# Editing a nanobody against a ketosteroid isomerase-like protein

The target is a ketosteroid isomerase-like protein from Nonomuraea fuscirosea.

Target sequence: MSDDEVRHLFQTVDTFDPDAFAKLLAEDVTMVFGNAEPMVGREAVADGLRAFYATIGGLRHRIVRHWRVGADSIAETEVTYRRLDGKDVSAAAVTIWRTRDDGLISDYRIFIDLAPLYATT

Starting nanobody, numbered sequentially along the chain: QVQLVESGGGLVQAGGSLTLSCVASGRTFSIVLFGWFRQAPGKEREFVAAIIVITDITNYADSVKGRFTISRDDAKNTVYLQMNSLKPEETAVYYCAAMEISPYGLAGFIAVYWGQGTQVTVSS

All structures and binding effects here are predicted by computation, not measured in experiments.

## L to A at position 33

With alanine at this CDR1 position, the candidate is predicted to bind far better and becomes the running best. Leucine rests against target A54 and T55, whereas alanine only grazes T55. Elsewhere, binder A50, I52 and W114 gain contacts with target A54, Y118 and A51, respectively. The smaller side chain probably lets the surrounding surface settle against the target helix.

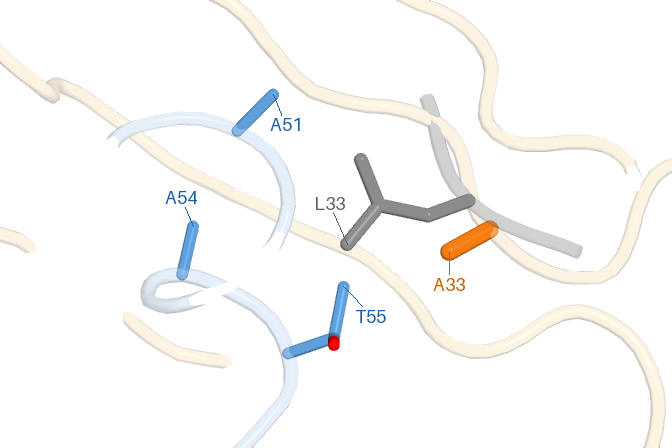
L to A at position 33, with the old side chain gray, the new one orange, and target A51, A54 and T55 blue. Dashes in these pictures mark polar contacts in a single prediction; the text goes by what most predictions agree on, which may be fewer bonds.

## A to V at position 50, T to S at 55, L to D at 106, F to I at 109

Computed binding is about the same, so the running best stays. In CDR2, valine keeps the contact with target A54, while serine gives up only a glancing one. In CDR3, aspartate brushes target N35, and isoleucine holds target N35 and A36 but not G34. Binder N59 loses its hydrogen bond and packing, with no evident net cost.

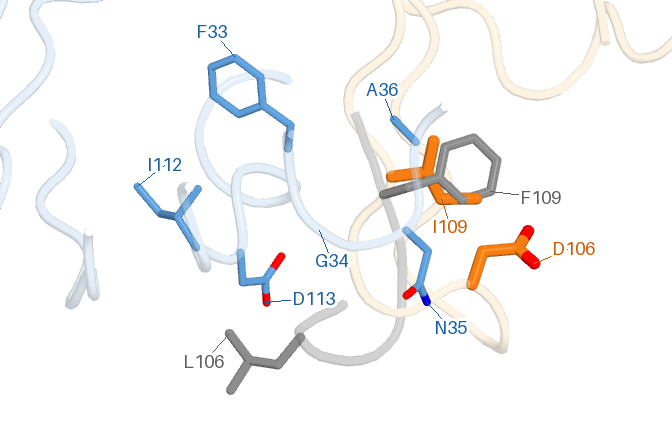
F to I at position 109 and L to D at 106, near target G34, N35 and A36.

## I to S at position 52, I to Y at 57, F to L at 109

This candidate comes out far behind in the prediction. In the running best, binder I52 and I57 both lean on target L84, and binder F109 covers the target's G34 to A36 stretch. The variant cannot be placed reliably, so its contacts are unknown and no single edit can be blamed.

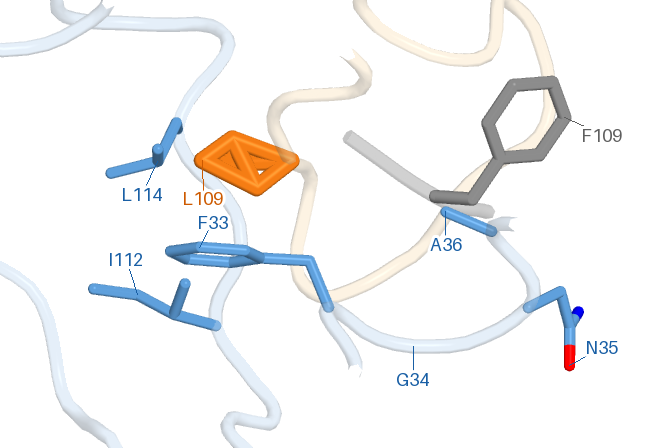
F to L at position 109, overlaid on the earlier pose beside target G34, N35 and A36.

## M to V at position 99

Shortening this CDR3 residue is predicted to be harmless, though the edit is not kept. Methionine reaches target F52, while valine meets target A51 instead. Binder A33 and I101 gain contacts with target T55 and A115, which may compensate.

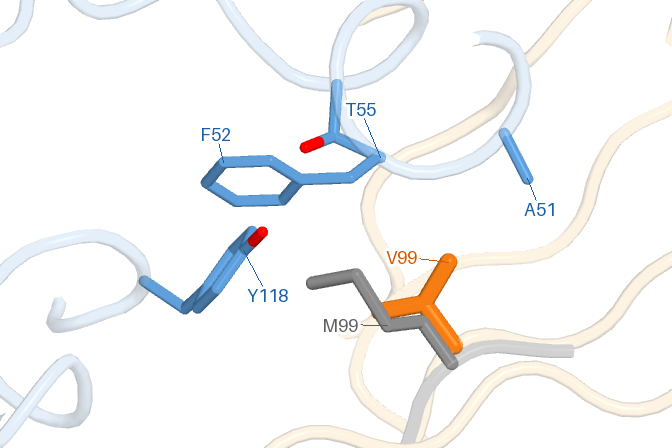
M to V at position 99, with target A51, F52, T55 and Y118.

## V to F at position 32

Expected affinity hardly moves with this CDR1 edit, and the running best stands. Phenylalanine keeps valine's contact with target Y118 and adds target T55. However, binder E44 loses its salt bridge to target R50, and binder I52 and I54 lose some packing, so gains and losses may cancel.

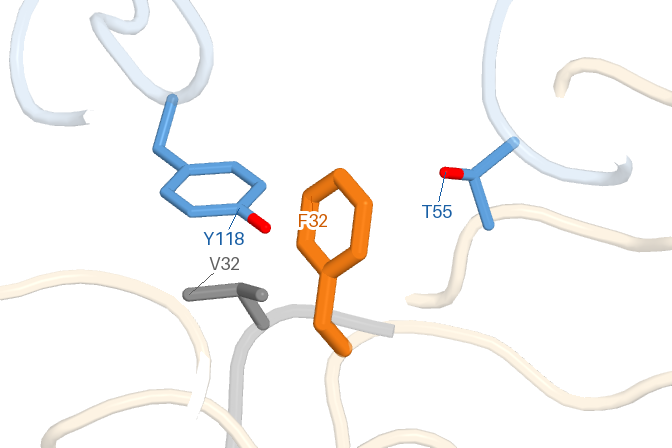
V to F at position 32, beside target T55 and Y118.

## I to F at position 52

An aromatic ring here is predicted to be very harmful. It touches the same target residues as isoleucine, T55, L84 and Y118, but binder I57 loses its hold on target L84 and D85. The bulkier side chain may be displacing its CDR2 neighbour.

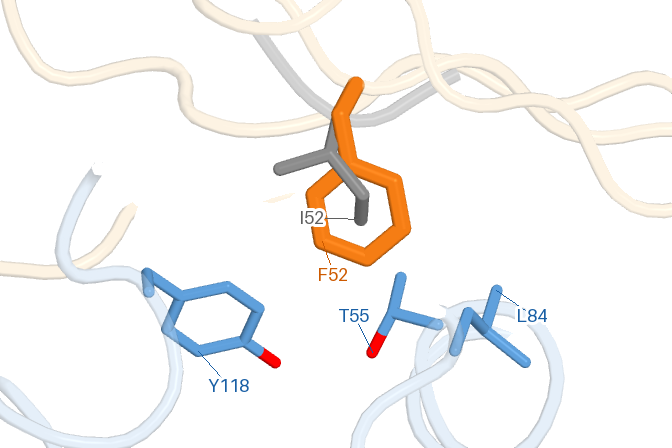
I to F at position 52, among target T55, L84 and Y118.

## A to F at position 50, I to V at 101, I to W at 110

Computed binding goes down. Phenylalanine spreads from target A54 onto A51 and T55, and tryptophan in CDR3 adds target M39, G48 and F52. Valine preserves the contacts with target L114 and Y118. Touching more residues need not mean fitting better, and one or both large rings may crowd the interface.

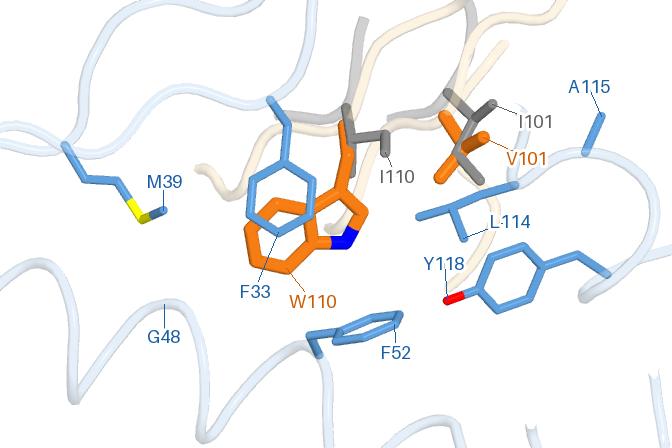
I to W at position 110 and I to V at 101, with target F33, M39, F52, L114 and Y118.

## I to L at position 52, T to S at 55, M to V at 99

The prediction puts this candidate about level with the running best, which stays. Leucine reproduces isoleucine's contacts with target T55, L84 and Y118, suggesting that an aliphatic side chain of this size suits the site. Serine again makes no lasting contact, and valine again trades target F52 for A51.

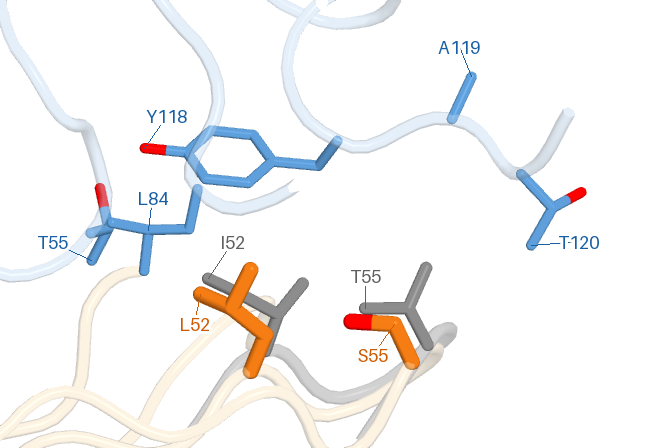
I to L at position 52 and T to S at 55, near target T55, L84, Y118 and T120.

## I to E at position 52

Glutamate is expected to reduce affinity sharply. It still meets target L84 but loses target T55 and Y118. A charged group probably pays heavily for shedding water in this largely nonpolar spot, where it finds no salt bridge.

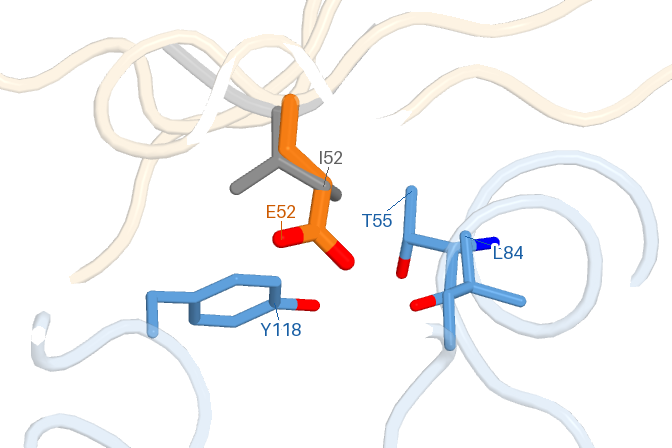
I to E at position 52, with target T55, L84 and Y118.

## A to Y at position 33

The tyrosine candidate is predicted to bind far worse. Its ring lies against target A51 and T55, and it even forms a hydrogen bond to the A51 backbone. Yet two contacts that arrived with alanine disappear: binder A50 with target A54, and binder I52 with target Y118. As with leucine, bulk here seems to hold the neighbours away.

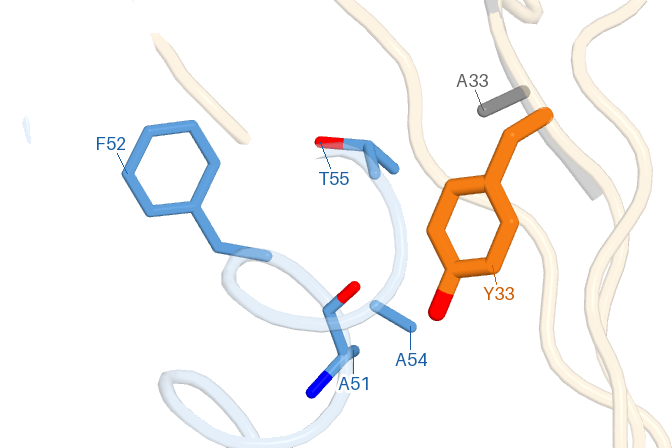
A to Y at position 33, beside target A51, F52, A54 and T55.

## V to Y at position 32, I to D at 54, G to P at 108

Together these edits are predicted to be helpful, and all three enter the running best. Tyrosine spans target T55 and Y118, where valine meets only Y118. Aspartate gives up isoleucine's contact with target T120. In CDR3, glycine only skims target G34, but proline sits against target L114 and A115 and may also stiffen the loop.

The framework shifts too, with binder F37 reaching target A54 and binder E44 losing its salt bridge. No edit is tested alone, so the gain belongs to the set.

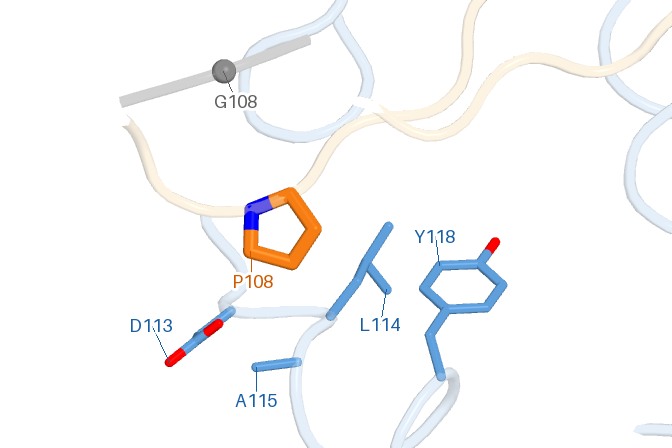
G to P at position 108, with the old binder overlaid on the new pose near target L114 and A115.

## Y to M at position 32, I to D at 52, N to W at 59, I to W at 101

Computed binding falls steeply, and no dependable pose emerges. The replaced residues had covered target T55, L84 and Y118, with binder N59 hydrogen bonding to the backbone of target A54. Aspartate at 52 is a plausible culprit, given the glutamate result, but the other edits may contribute.

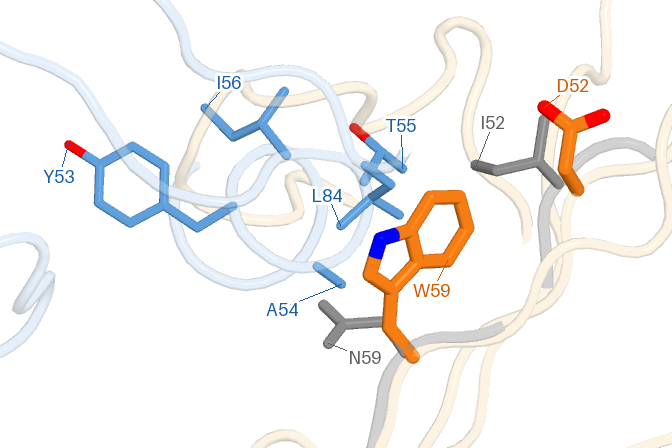
N to W at position 59 and I to D at 52, overlaid on the earlier pose near target A54, T55 and L84.

## Y to H at position 32, I to V at 101, P to R at 108

This combination comes out behind in the prediction. Histidine loses target T55, and arginine leaves target L114 and A115. All three new side chains touch target Y118, which apparently does not make up for the narrower coverage.

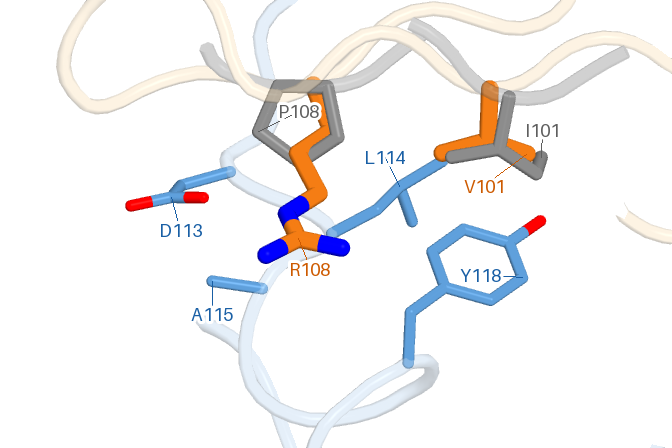
P to R at position 108 and I to V at 101, with target L114, A115 and Y118.

## Y to V at position 32, I to F at 57, M to W at 99, I to W at 110

A large drop in affinity is expected. Valine loses target T55, while phenylalanine keeps target L84 and D85. Binder W99 trades target A51 and T55 for F52 and Y118, hydrogen bonding to the latter, and binder W110 adds target F33. Meanwhile, framework R45 loses its salt bridge to target D47, and F37 loses target A54. The added bulk may lever the framework out of place.

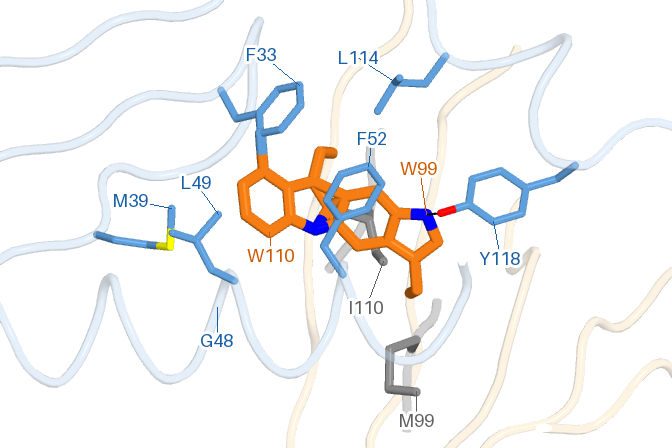
I to W at position 110 and M to W at 99, among target F33, F52, L114 and Y118.

## I to L at position 52, I to V at 101, P to W at 103, F to R at 109

Computed binding goes up, making this candidate the running best. Leucine and valine preserve their predecessors' contacts. Proline at 103 in CDR3 has no stable partner, whereas tryptophan lies against target A115 and Y118. Arginine keeps target N35 but releases A36.

Elsewhere, binder M99 moves from target A51 to F52 and Y118, binder P108 gains a backbone hydrogen bond to target N35, and binder F37 loses some packing. Covering more of the Y118 helix with a broad ring is a plausible source of the gain, although that edit is not isolated.

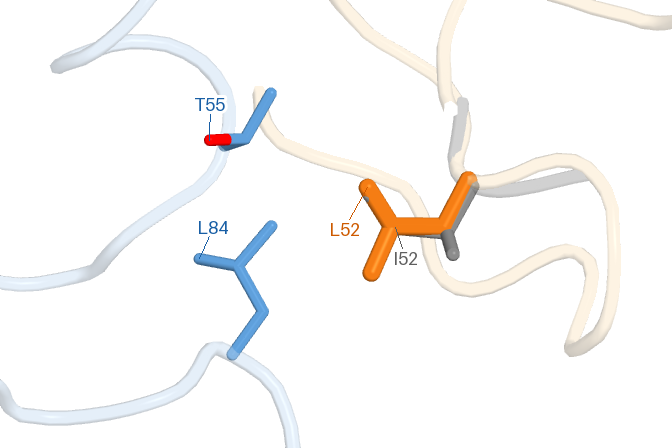
I to L at position 52, beside target T55 and L84.

## S to T at position 102, W to Y at 103, P to G at 108, R to M at 109

These CDR3 edits are predicted to be strongly harmful as a group. Tyrosine keeps target A115 but misses Y118, which binder M99 also loses. Glycine gives up proline's packing and its hydrogen bond to target N35. Methionine adds target A36, and position 102 still has no steady partner. A looser loop with less grip on the helix could explain the fall.

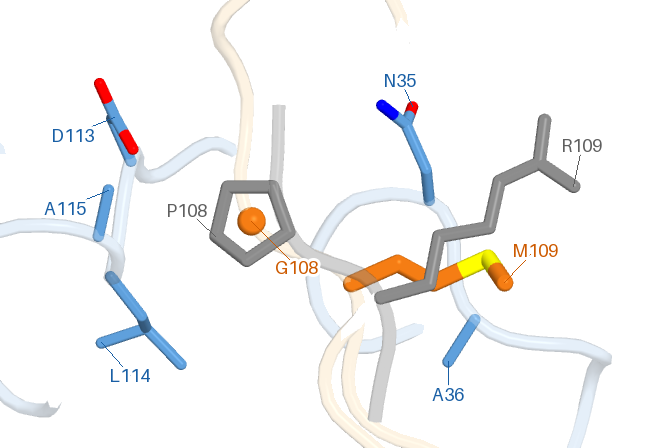
P to G at position 108 and R to M at 109, near target N35, A36, L114 and A115.

## F to D at position 29, M to V at 99, P to A at 108

Predicted binding is essentially unchanged, and the edits are not carried forward. Position 29 in CDR1 has no stable contact either way. Valine swaps target F52 and Y118 for A51, and alanine only brushes proline's partners. Binder F37 regains target A51 and A54, perhaps offsetting these losses. Proline at 108 thus appears dispensable, at least in this combination.

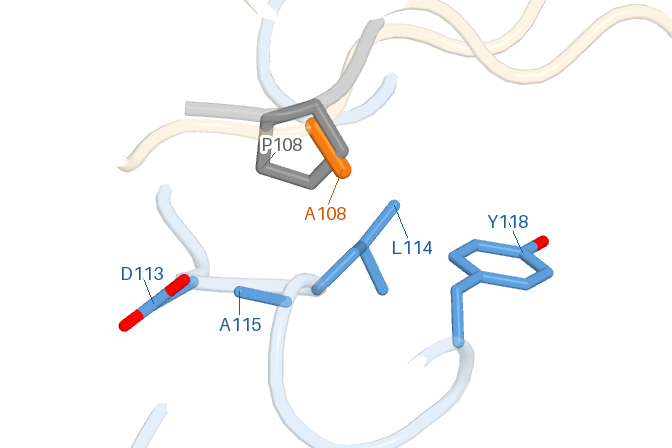
P to A at position 108, with target D113, L114, A115 and Y118.

## Y to H at position 32, L to W at 52, P to D at 108, R to Q at 109

The candidate is predicted to bind much worse, and its placement is too uncertain to assign contacts. The edits replace residues that meet target N35, T55, L84 and the surface from L114 to Y118. Tryptophan at 52 recalls the unfavorable phenylalanine there, but the four effects cannot be separated.

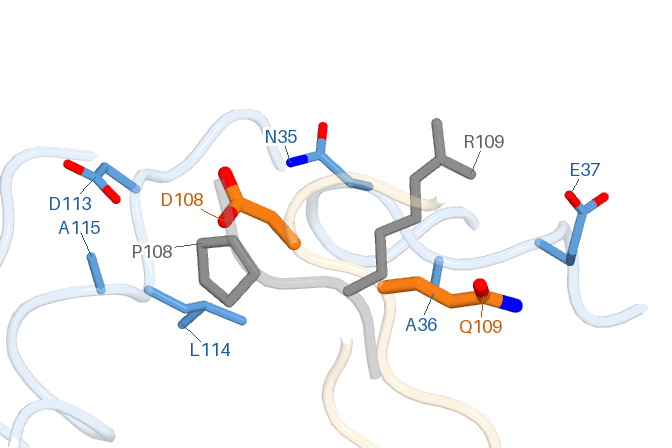
P to D at position 108 and R to Q at 109, overlaid on the earlier pose near target N35, D113 and L114.

## The overall best design

The best design has this sequence: QVQLVESGGGLVQAGGSLTLSCVASGRTFSIYAFGWFRQAPGKEREFVAAILVDTDITNYADSVKGRFTISRDDAKNTVYLQMNSLKPEETAVYYCAAMEVSWYGLAPRIAVYWGQGTQVTVSS

It carries Y32, A33, L52, D54, V101, W103, P108 and R109. It is predicted to bind far better than the starting nanobody, with a confidently modelled interface.

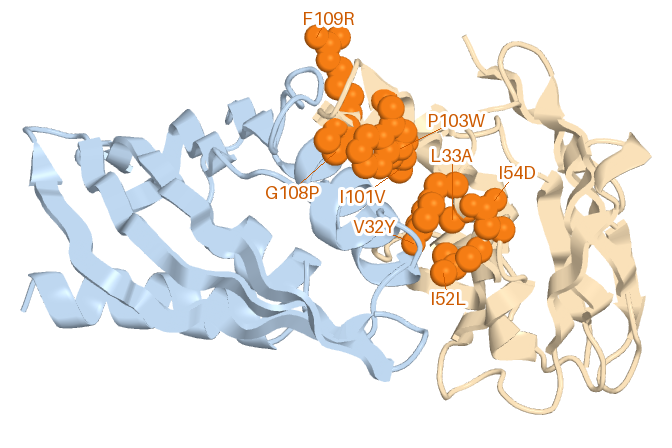
The final complex, with the target pale blue, the binder pale orange, and side chains that differ from the start as orange spheres.

## What this target wants from a binder

The predictions favor close, mostly nonpolar packing over the target's A51 to T55 helix, L84, and the surface formed by L114, A115 and Y118. The clearest preferences are a small residue at binder position 33 and a medium aliphatic one, isoleucine or leucine, at 52.

With less certainty, since they arrive in groups, the predictions favor tyrosine at binder position 32, tryptophan at 103 and proline at 108, where alanine can also be tolerated. Moderate hydrophobic side chains serve at 57, 99, 101 and 110, while 109 accepts varied chemistry. Among the polar contacts, binder R45 pairs with target D47, and binder N59 bonds to the backbone of target A54.

The predictions disfavor bulk at binder position 33 and an aromatic or acidic residue at 52. Combinations containing tryptophan at 110 or a charge at 108 also fall behind. An added contact seems worthwhile only when the rest of the interface can still fit around it.